Nanobody design against a bacterial Mut7-C RNase domain protein

The target was a bacterial Mut7-C RNase domain-containing protein, possibly a single domain of a larger chain.

Target sequence: MENPLFLTQTHLSRVALWLTLFGYPTKVVTKLTKKEISLCTGGRCKVLTTSRRLEKTLKNLKVEYLILPNWEDWKTQLCMVLKHFNLKPNLSLNYCPLCLGKLKPVTPEEVKGKIPEGALRCGKNFTICPFCGKVYWEGGHKRLMKKTLKQLKLRCGDLFNSL

Starting nanobody: QVQLQESGGGLVQPGGSLRLSCAASGFIVGDYDMSWVRQAPGEGREWVSGILDGDDDTDYADSVKGRFTIARDNVKNTLYLLMDSLKSDDTAVYYCAKVLGPAYFNYEAFVESWGQGTQVTVSS

The two are predicted to dock like this:
Amino acid sequence: MENPLFLTQTHLSRVALWLTLFGYPTKVVTKLTKKEISLCTGGRCKVLTTSRRLEKTLKNLKVEYLILPNWEDWKTQLCMVLKHFNLKPNLSLNYCPLCLGKLKPVTPEEVKGKIPEGALRCGKNFTICPFCGKVYWEGGHKRLMKKTLKQLKLRCGDLFNSL
Amino acid sequence: QVQLQESGGGLVQPGGSLRLSCAASGFIVGDYDMSWVRQAPGEGREWVSGILDGDDDTDYADSVKGRFTIARDNVKNTLYLLMDSLKSDDTAVYYCAKVLGPAYFNYEAFVESWGQGTQVTVSS
Repeated sequence: MENPLFLTQTHLSRVALWLTLFGYPTKVVTKLTKKEISLCTGGRCKVLTTSRRLEKTLKNLKVEYLILPNWEDWKTQLCMVLKHFNLKPNLSLNYCPLCLGKLKPVTPEEVKGKIPEGALRCGKNFTICPFCGKVYWEGGHKRLMKKTLKQLKLRCGDLFNSL
Repeated sequence: QVQLQESGGGLVQPGGSLRLSCAASGFIVGDYDMSWVRQAPGEGREWVSGILDGDDDTDYADSVKGRFTIARDNVKNTLYLLMDSLKSDDTAVYYCAKVLGPAYFNYEAFVESWGQGTQVTVSS
């Protein structure tokens, strides 16, 4: 597994998932303890949190961070991360959302018996995580993903326009 | 605590109809993407239908499109799956899922919480 770019906690899991899907691997932990935050020292990762209580610890450890408002929805929180770190919201689909391992392409034949038969017939772009063994493919629900991505791009544009 | 409880399954003849319900507690169903996922005997879980947070945009697997309808009731905090024109291939345990992200890939990676499931059996 490669080092994550971001570290965050469970209530920001939707932000972390979409960052990872955009090619910015983001690790989620149950609690941002001093031990977990210390893994980001030396510029190894950046911390995303809604907790102002952590700011003293983050500054003392010289860990780069962003404090997100806990009253905003996840799309707005994600847009704030993208804007703050100058990141692009383009799907790269290169990292396992579970373990953050780099995904490898596979053929449908290589994964037969590991996934539903309907997915073999209708799915595309099969990949596997070499670390956790999970298989991923593009399915029939890509329309909802495209709608969410469109909503994110509009939301992020609105934030820039309000400045 | 997040809890999801499915109900409304049963034995039905081909061409029949069922309505599945998923009562939720610990969160507001309208605030999250929600999905129905099914698992046939000896198979992996298969995404059936999803509904996006906020806007009630929906989508369906090709195998059920035109036959199934997903809906939610934010007052009752309940997700529904209306199943018409049932086929033997629809026989499965149906799960309600609270989803973290897009249902673009296989579902297990993006599900935060599952219900216990409800059995639907379509047989002549």

The target site included helices bearing hydrophobic residues (L17, W18, L21, W74, L144, M145) and positively charged ones (R14, K75, R143, K147), together with a strand and loop running from K134 to H141. The starting nanobody met it with all three complementarity-determining loops (CDRs) and framework residue W47. Numbering is sequential along each chain, with no antibody scheme applied, and every change was made in the binder. All structures and effects on binding were inferred from computational predictions, and none was measured.

Round 1. L100→Y in CDR3 gave a poorer predicted binder than the starting design, which remained the baseline. The leucine had rested against target S13 and R14, whereas the tyrosine lay against L17. A rigid aromatic ring may have been too bulky to sit comfortably beside this helix.

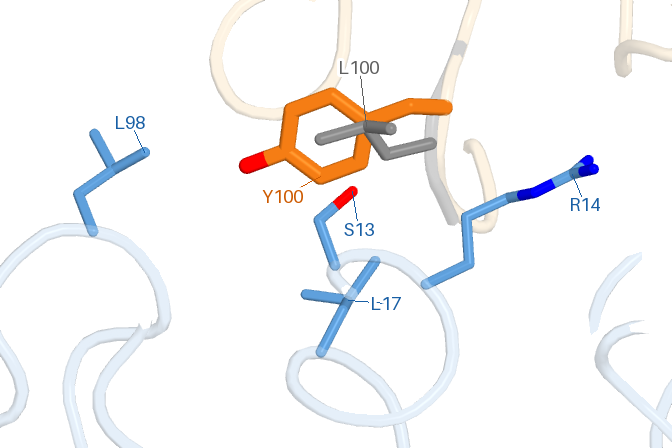
Close-up of L100→Y, with the old side chain in gray, the new one in orange and target S13, R14, L17 and L98 in blue. Each close-up shows one of several predicted models, with close polar atoms joined by dashes; some don't hold up in repeat predictions, and the text doesn't count them.

Round 2. Y32→D in CDR1 left predicted binding essentially unchanged and was not kept. Tyrosine packing against target R14 gave way to a salt bridge. Binder D33 also paired with R14, the L100 backbone hydrogen-bonded to it, and F105 reached target L21. The added interactions may only have compensated for the lost ring, since pairing charges also means stripping water from them.

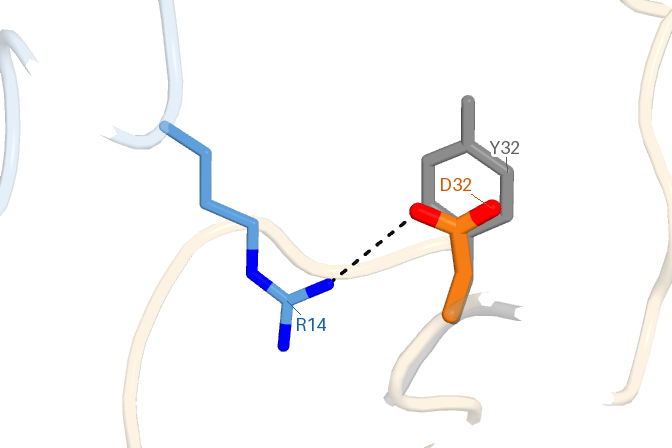
Close-up of Y32→D beside target R14.

Round 3. F105→G in CDR3 was predicted to boost binding and became the baseline. The phenylalanine had leaned on target L93, Y136 and W137. Glycine gave up that packing and made a backbone-to-backbone hydrogen bond with W137, while binder Y104 lost contact with target K142. Having no side chain probably let the loop settle more easily against the target's main chain.

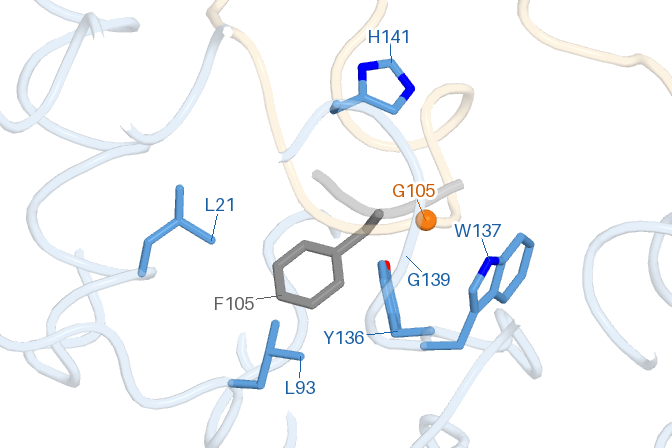
Close-up of F105→G with target L93, Y136, W137 and G139.

Round 4. With G50→D + D59→A in CDR2, computed binding went down, and the pair was dropped. D50 hydrogen-bonded to target H141 and pressed on L144, which the glycine had only grazed. A59 kept contact with L144 but lost the packing and salt bridge to R143. New salt bridges from binder D55 to target K147 and from D57 to R143 did not rescue the design. Either crowding a charge against L144 or removing D59 could have been responsible.

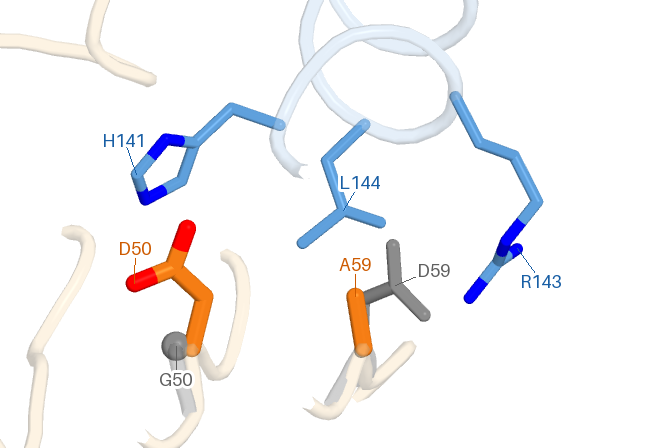
Close-up of G50→D + D59→A with target H141, R143 and L144.

Round 5. V99→L + A103→I in CDR3 produced a better predicted binder, and both changes entered the baseline. Position 99 had no consistent target contact before or after. A103 had brushed target H141 and M145, and isoleucine extended that light contact to K142 and L144. Binder L52 gained target K147, while P102 exchanged L144 for L21. The larger side chains may have adjusted how the loop sat, but neither could be credited alone.

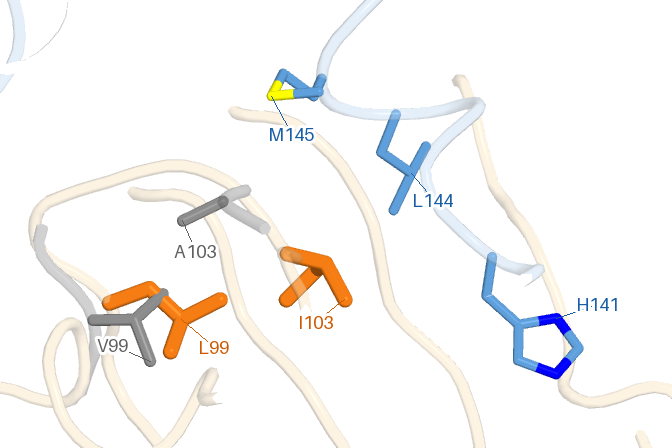
Close-up of V99→L + A103→I with target H141, L144 and M145.

Round 6. Predicted binding was greatly reduced by D53→I + Y104→F, and the baseline stood. In CDR2, D53 had formed salt bridges with target R14 and K75 and a hydrogen bond with W74. In CDR3, Y104 had lain against L93, W137, E138 and M145. The variant could not be placed reliably on the target, so its contacts were unknown. Losing the acid was chemically the more drastic change, although the missing tyrosine hydroxyl may also have mattered.

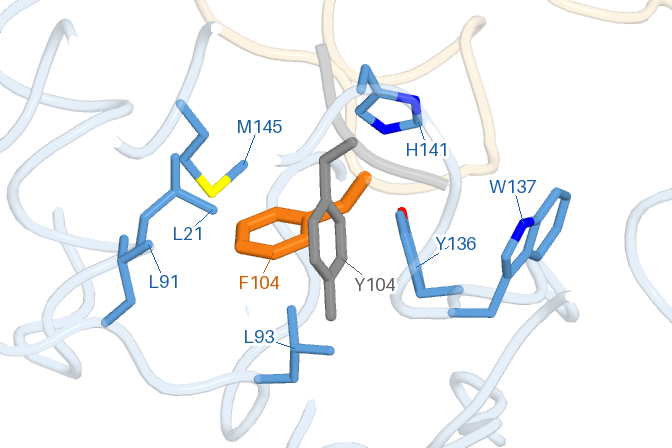
Close-up of Y104→F with target L93, Y136, W137 and M145.

Round 7. Y104→P + G105→P in CDR3 made a far poorer predicted binder and was discarded. The tyrosine's broad packing shrank to a glancing contact with target M145. P105, lacking an amide hydrogen, lost the backbone bond to W137 and only skimmed W137, E138 and M145. Binder P102 also left target L21. Consecutive prolines probably forced an unsuitable shape on the loop, in addition to removing the aromatic ring.

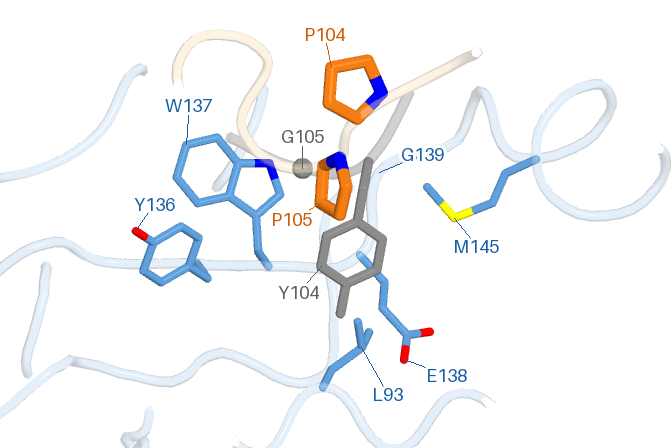
Close-up of Y104→P + G105→P with target L93, W137, E138 and M145.

Round 8. The CDR2 variant D53→M + D55→H was predicted to bind much more weakly and was set aside. Neutral methionine made only faint contact with target R14 and W74, losing the salt bridges and hydrogen bond of D53. H55 lost the hydrogen bond to Q151. Binder L52, L100 and P102 each shed packing, despite new contacts from P102 to target L144 and E108 to K134. Removing negative charge plausibly suited this basic surface poorly.

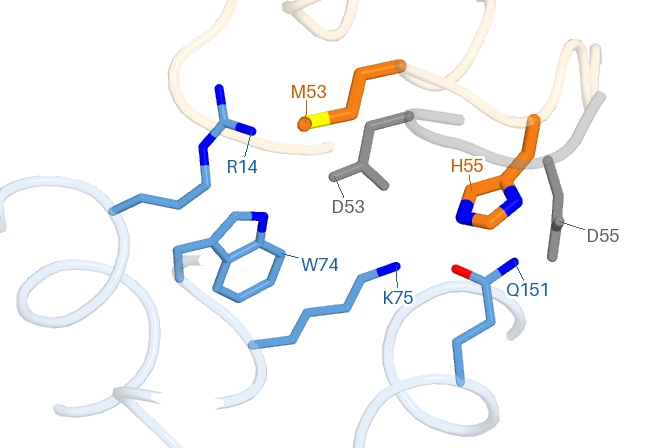
Close-up of D53→M + D55→H with target R14, W74, K75 and Q151.

Round 9. Computed binding went down sharply with L52→V + G101→P, and neither change was retained. L52 in CDR2 had lain across target L144 and K147, while G101 in CDR3 had just reached L17 and W18. No dependable arrangement of the new complex emerged. Valine's shorter reach and proline's constrained backbone were both possible causes.

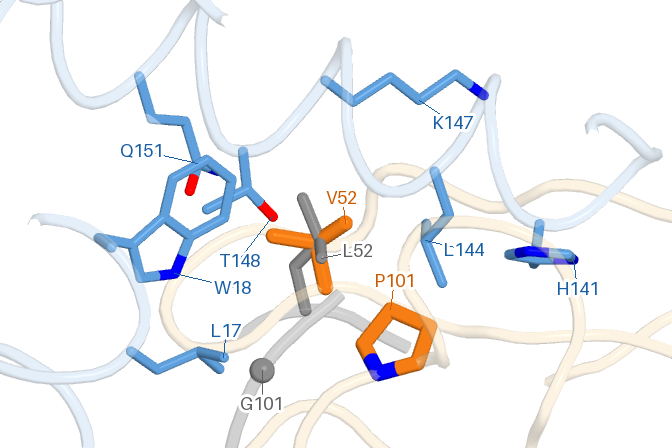
Close-up of L52→V + G101→P with target L17, W18, L144 and K147.

Round 10. D53→E in CDR2 improved predicted binding and was carried into the baseline. Glutamate preserved the salt bridges to target R14 and K75 and the hydrogen bond to W74, and it also packed against that tryptophan. The extra methylene apparently supplied nonpolar contact while keeping the carboxylate within reach of its partners.

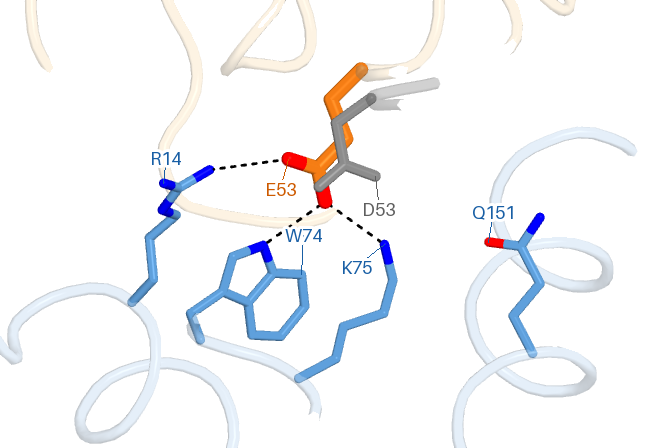
Close-up of D53→E with target R14, W74, K75 and Q151.

Round 11. L52→G in CDR2 was predicted to diminish binding greatly, so leucine stayed. Its packing against target L144 and K147 dwindled to a slight touch on L144, and binder D59 lost its salt bridge to R143. Binder L100 and A109 picked up target S13 and L98, respectively. The leucine seemed to provide hydrophobic cover for the helix, and may also have steadied CDR2.

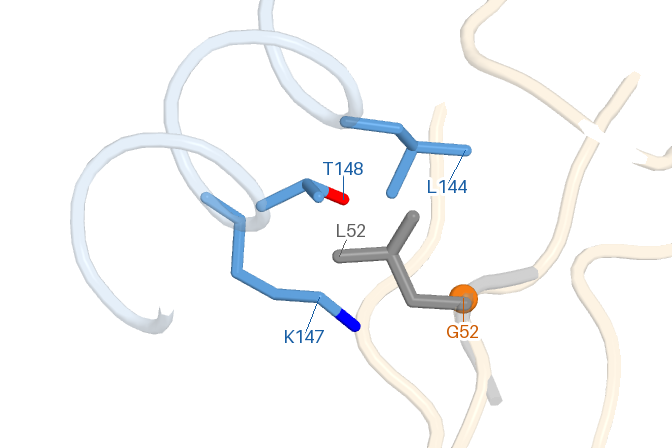
Close-up of L52→G with target L144, K147 and T148.

Round 12. L52→Y + P102→M yielded a much poorer predicted binder, leaving the baseline in place. Y52 retained target L144 and K147 and added packing and hydrogen bonds with T148 and Q151. In CDR3, however, M102 moved to H141 and L144 from the proline's site on W18, L21 and M145. Binder I103 shifted onto target L17, W18 and L21, and F110 lost L21. This suggested a costly loop rearrangement, though a penalty from the tyrosine could not be excluded.

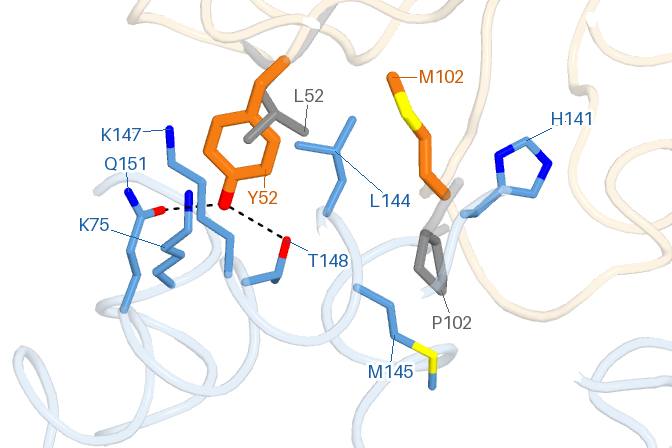
Close-up of L52→Y + P102→M with target H141, L144, M145, K147, T148 and Q151.

Round 13. Y32→P in CDR1 strongly reduced predicted binding and was not adopted. Proline scarcely reached target R14 and, unlike the earlier aspartate, offered no charge in exchange for the ring. In CDR3, I103 and Y104 gained contacts, but N106 lost its hydrogen bond to the target V135 backbone and its packing with W137. Proline may have distorted CDR1 and shifted the neighbouring loop.

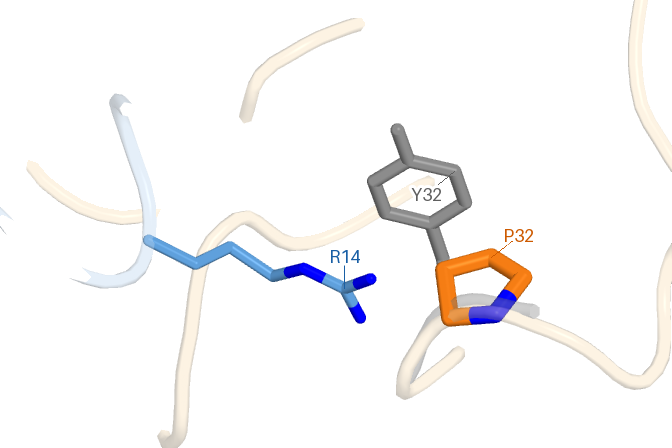
Close-up of Y32→P beside target R14.

Round 14. After T58→E + P102→G, computed binding fell steeply, and the pair was rejected. In CDR2, position 58 lost its backbone hydrogen bond to target R143 and merely grazed L144. In CDR3, proline's packing with W18, L21 and M145 faded to marginal contact with W18 and M145. Binder Y104 and G105 gained backbone hydrogen bonds. Losing the proline's stiffness and nonpolar ring was a plausible cause, but could not be separated from the effect of E58.

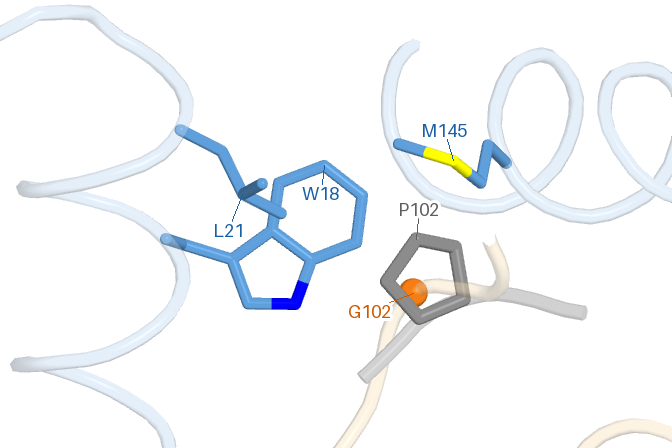
Close-up of P102→G with target W18, L21 and M145.

Round 15. Predicted binding was about the same with L100→Q in CDR3, and the baseline kept leucine. Glutamine rested on target L17 instead of R14. Binder I103 gained packing with L144, and Y104 hydrogen-bonded to the G139 backbone. Neither a hydrophobic side chain nor contact with R14 appeared essential at this position.

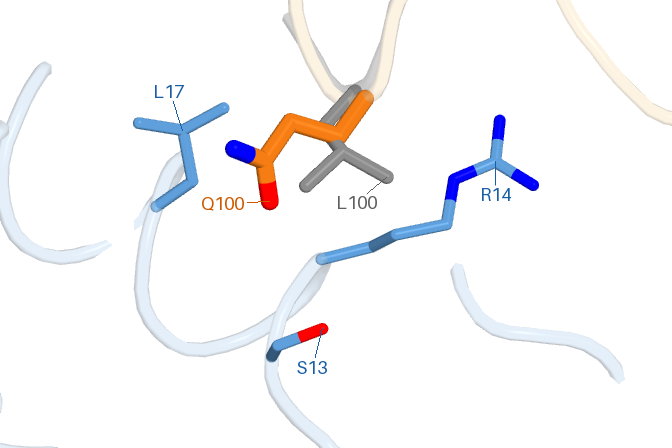
Close-up of L100→Q with target S13, R14 and L17.

Round 16. L100→Y, now made on the updated baseline, was predicted to bind far more weakly and was dropped. Tyrosine again exchanged target R14 for L17. Because glutamine had made the same exchange without a clear penalty, the contacts did not explain the result. The ring's size or rigidity seemed the likelier cause.

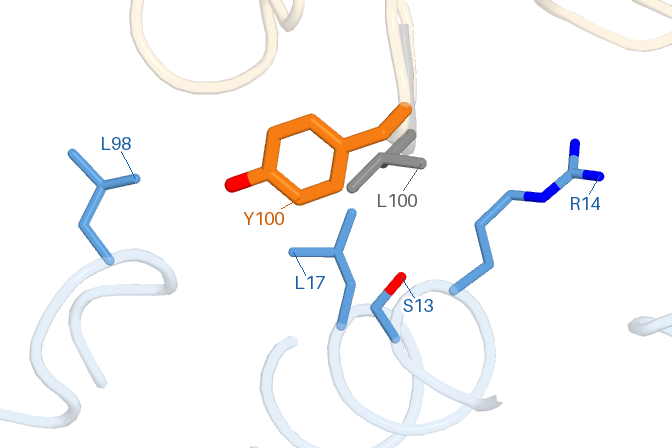
Close-up of L100→Y with target S13, R14, L17 and L98.

Round 17. G105→V in CDR3 sent computed binding well down, so glycine was retained. In this baseline, G105 formed a backbone-to-backbone hydrogen bond with target G139. Valine lost it and lodged against L93 and Y136, as the original phenylalanine had. Binder L100 gained target S13 and E108 formed a salt bridge with K134, but the branched side chain probably hindered the loop's close fit.

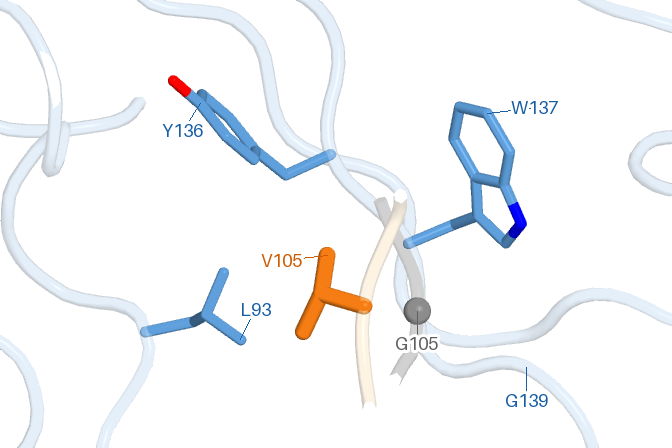
Close-up of G105→V with target L93, Y136, W137 and G139.

Round 18. G105→L gave a far poorer predicted binder and was not kept. Leucine also sat against target L93 and Y136, and its backbone bonded to W137 instead of G139. A main-chain hydrogen bond alone was therefore not enough. Taken with phenylalanine and valine, this suggested that glycine's small size or backbone freedom was what mattered.

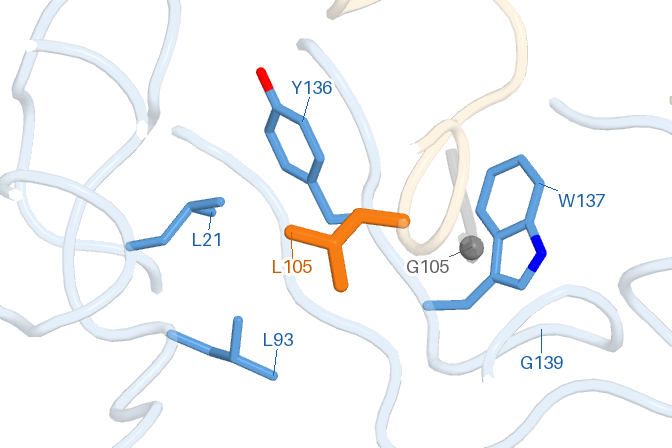
Close-up of G105→L with target L93, Y136, W137 and G139.

The best design carried D53→E + V99→L + A103→I + F105→G. It was a far better predicted binder than the starting nanobody, and its interface was modelled with confidence.

Final nanobody: QVQLQESGGGLVQPGGSLRLSCAASGFIVGDYDMSWVRQAPGEGREWVSGILEGDDDTDYADSVKGRFTIARDNVKNTLYLLMDSLKSDDTAVYYCAKLLGPIYGNYEAFVESWGQGTQVTVSS

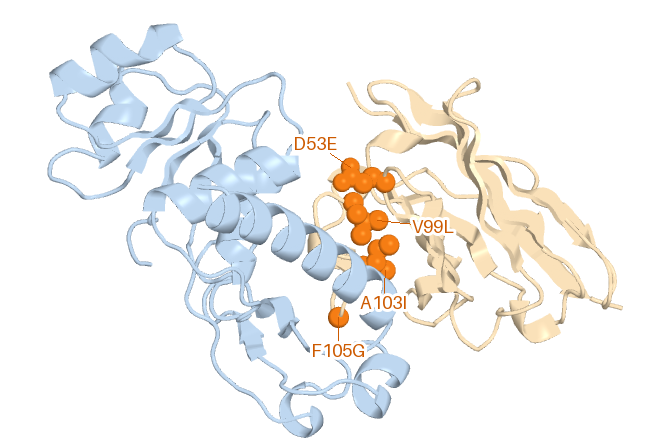
The whole final complex, with the target in pale blue, the binder in pale orange and side chains that differ from the start as orange spheres.

Against this target, the predictions favored an acidic CDR2 with hydrophobic support. Glutamate at binder position 53 engaged target R14, K75 and W74, D57 and D59 paired with K147 and R143, and L52 covered L144 and K147. In CDR1, either tyrosine or aspartate at 32 served against R14.

In CDR3, they favored P102 against target W18, L21 and M145, Y104 along E138, G139, K142 and M145, and glycine at 105 beside the target backbone. Binder N106 held target V135 to W137, and F110 covered L17, L21 and P97, though neither was varied. L99 and I103 were supported only as a pair, and position 100 accepted leucine or glutamine.

The predictions argued against tyrosine at 100, glycine at 52, proline at 32 and hydrophobic side chains at 105. With less certainty, because the changes came in pairs, they also disfavored removing the acids at 53 and 59, replacing P102 and adding prolines to CDR3.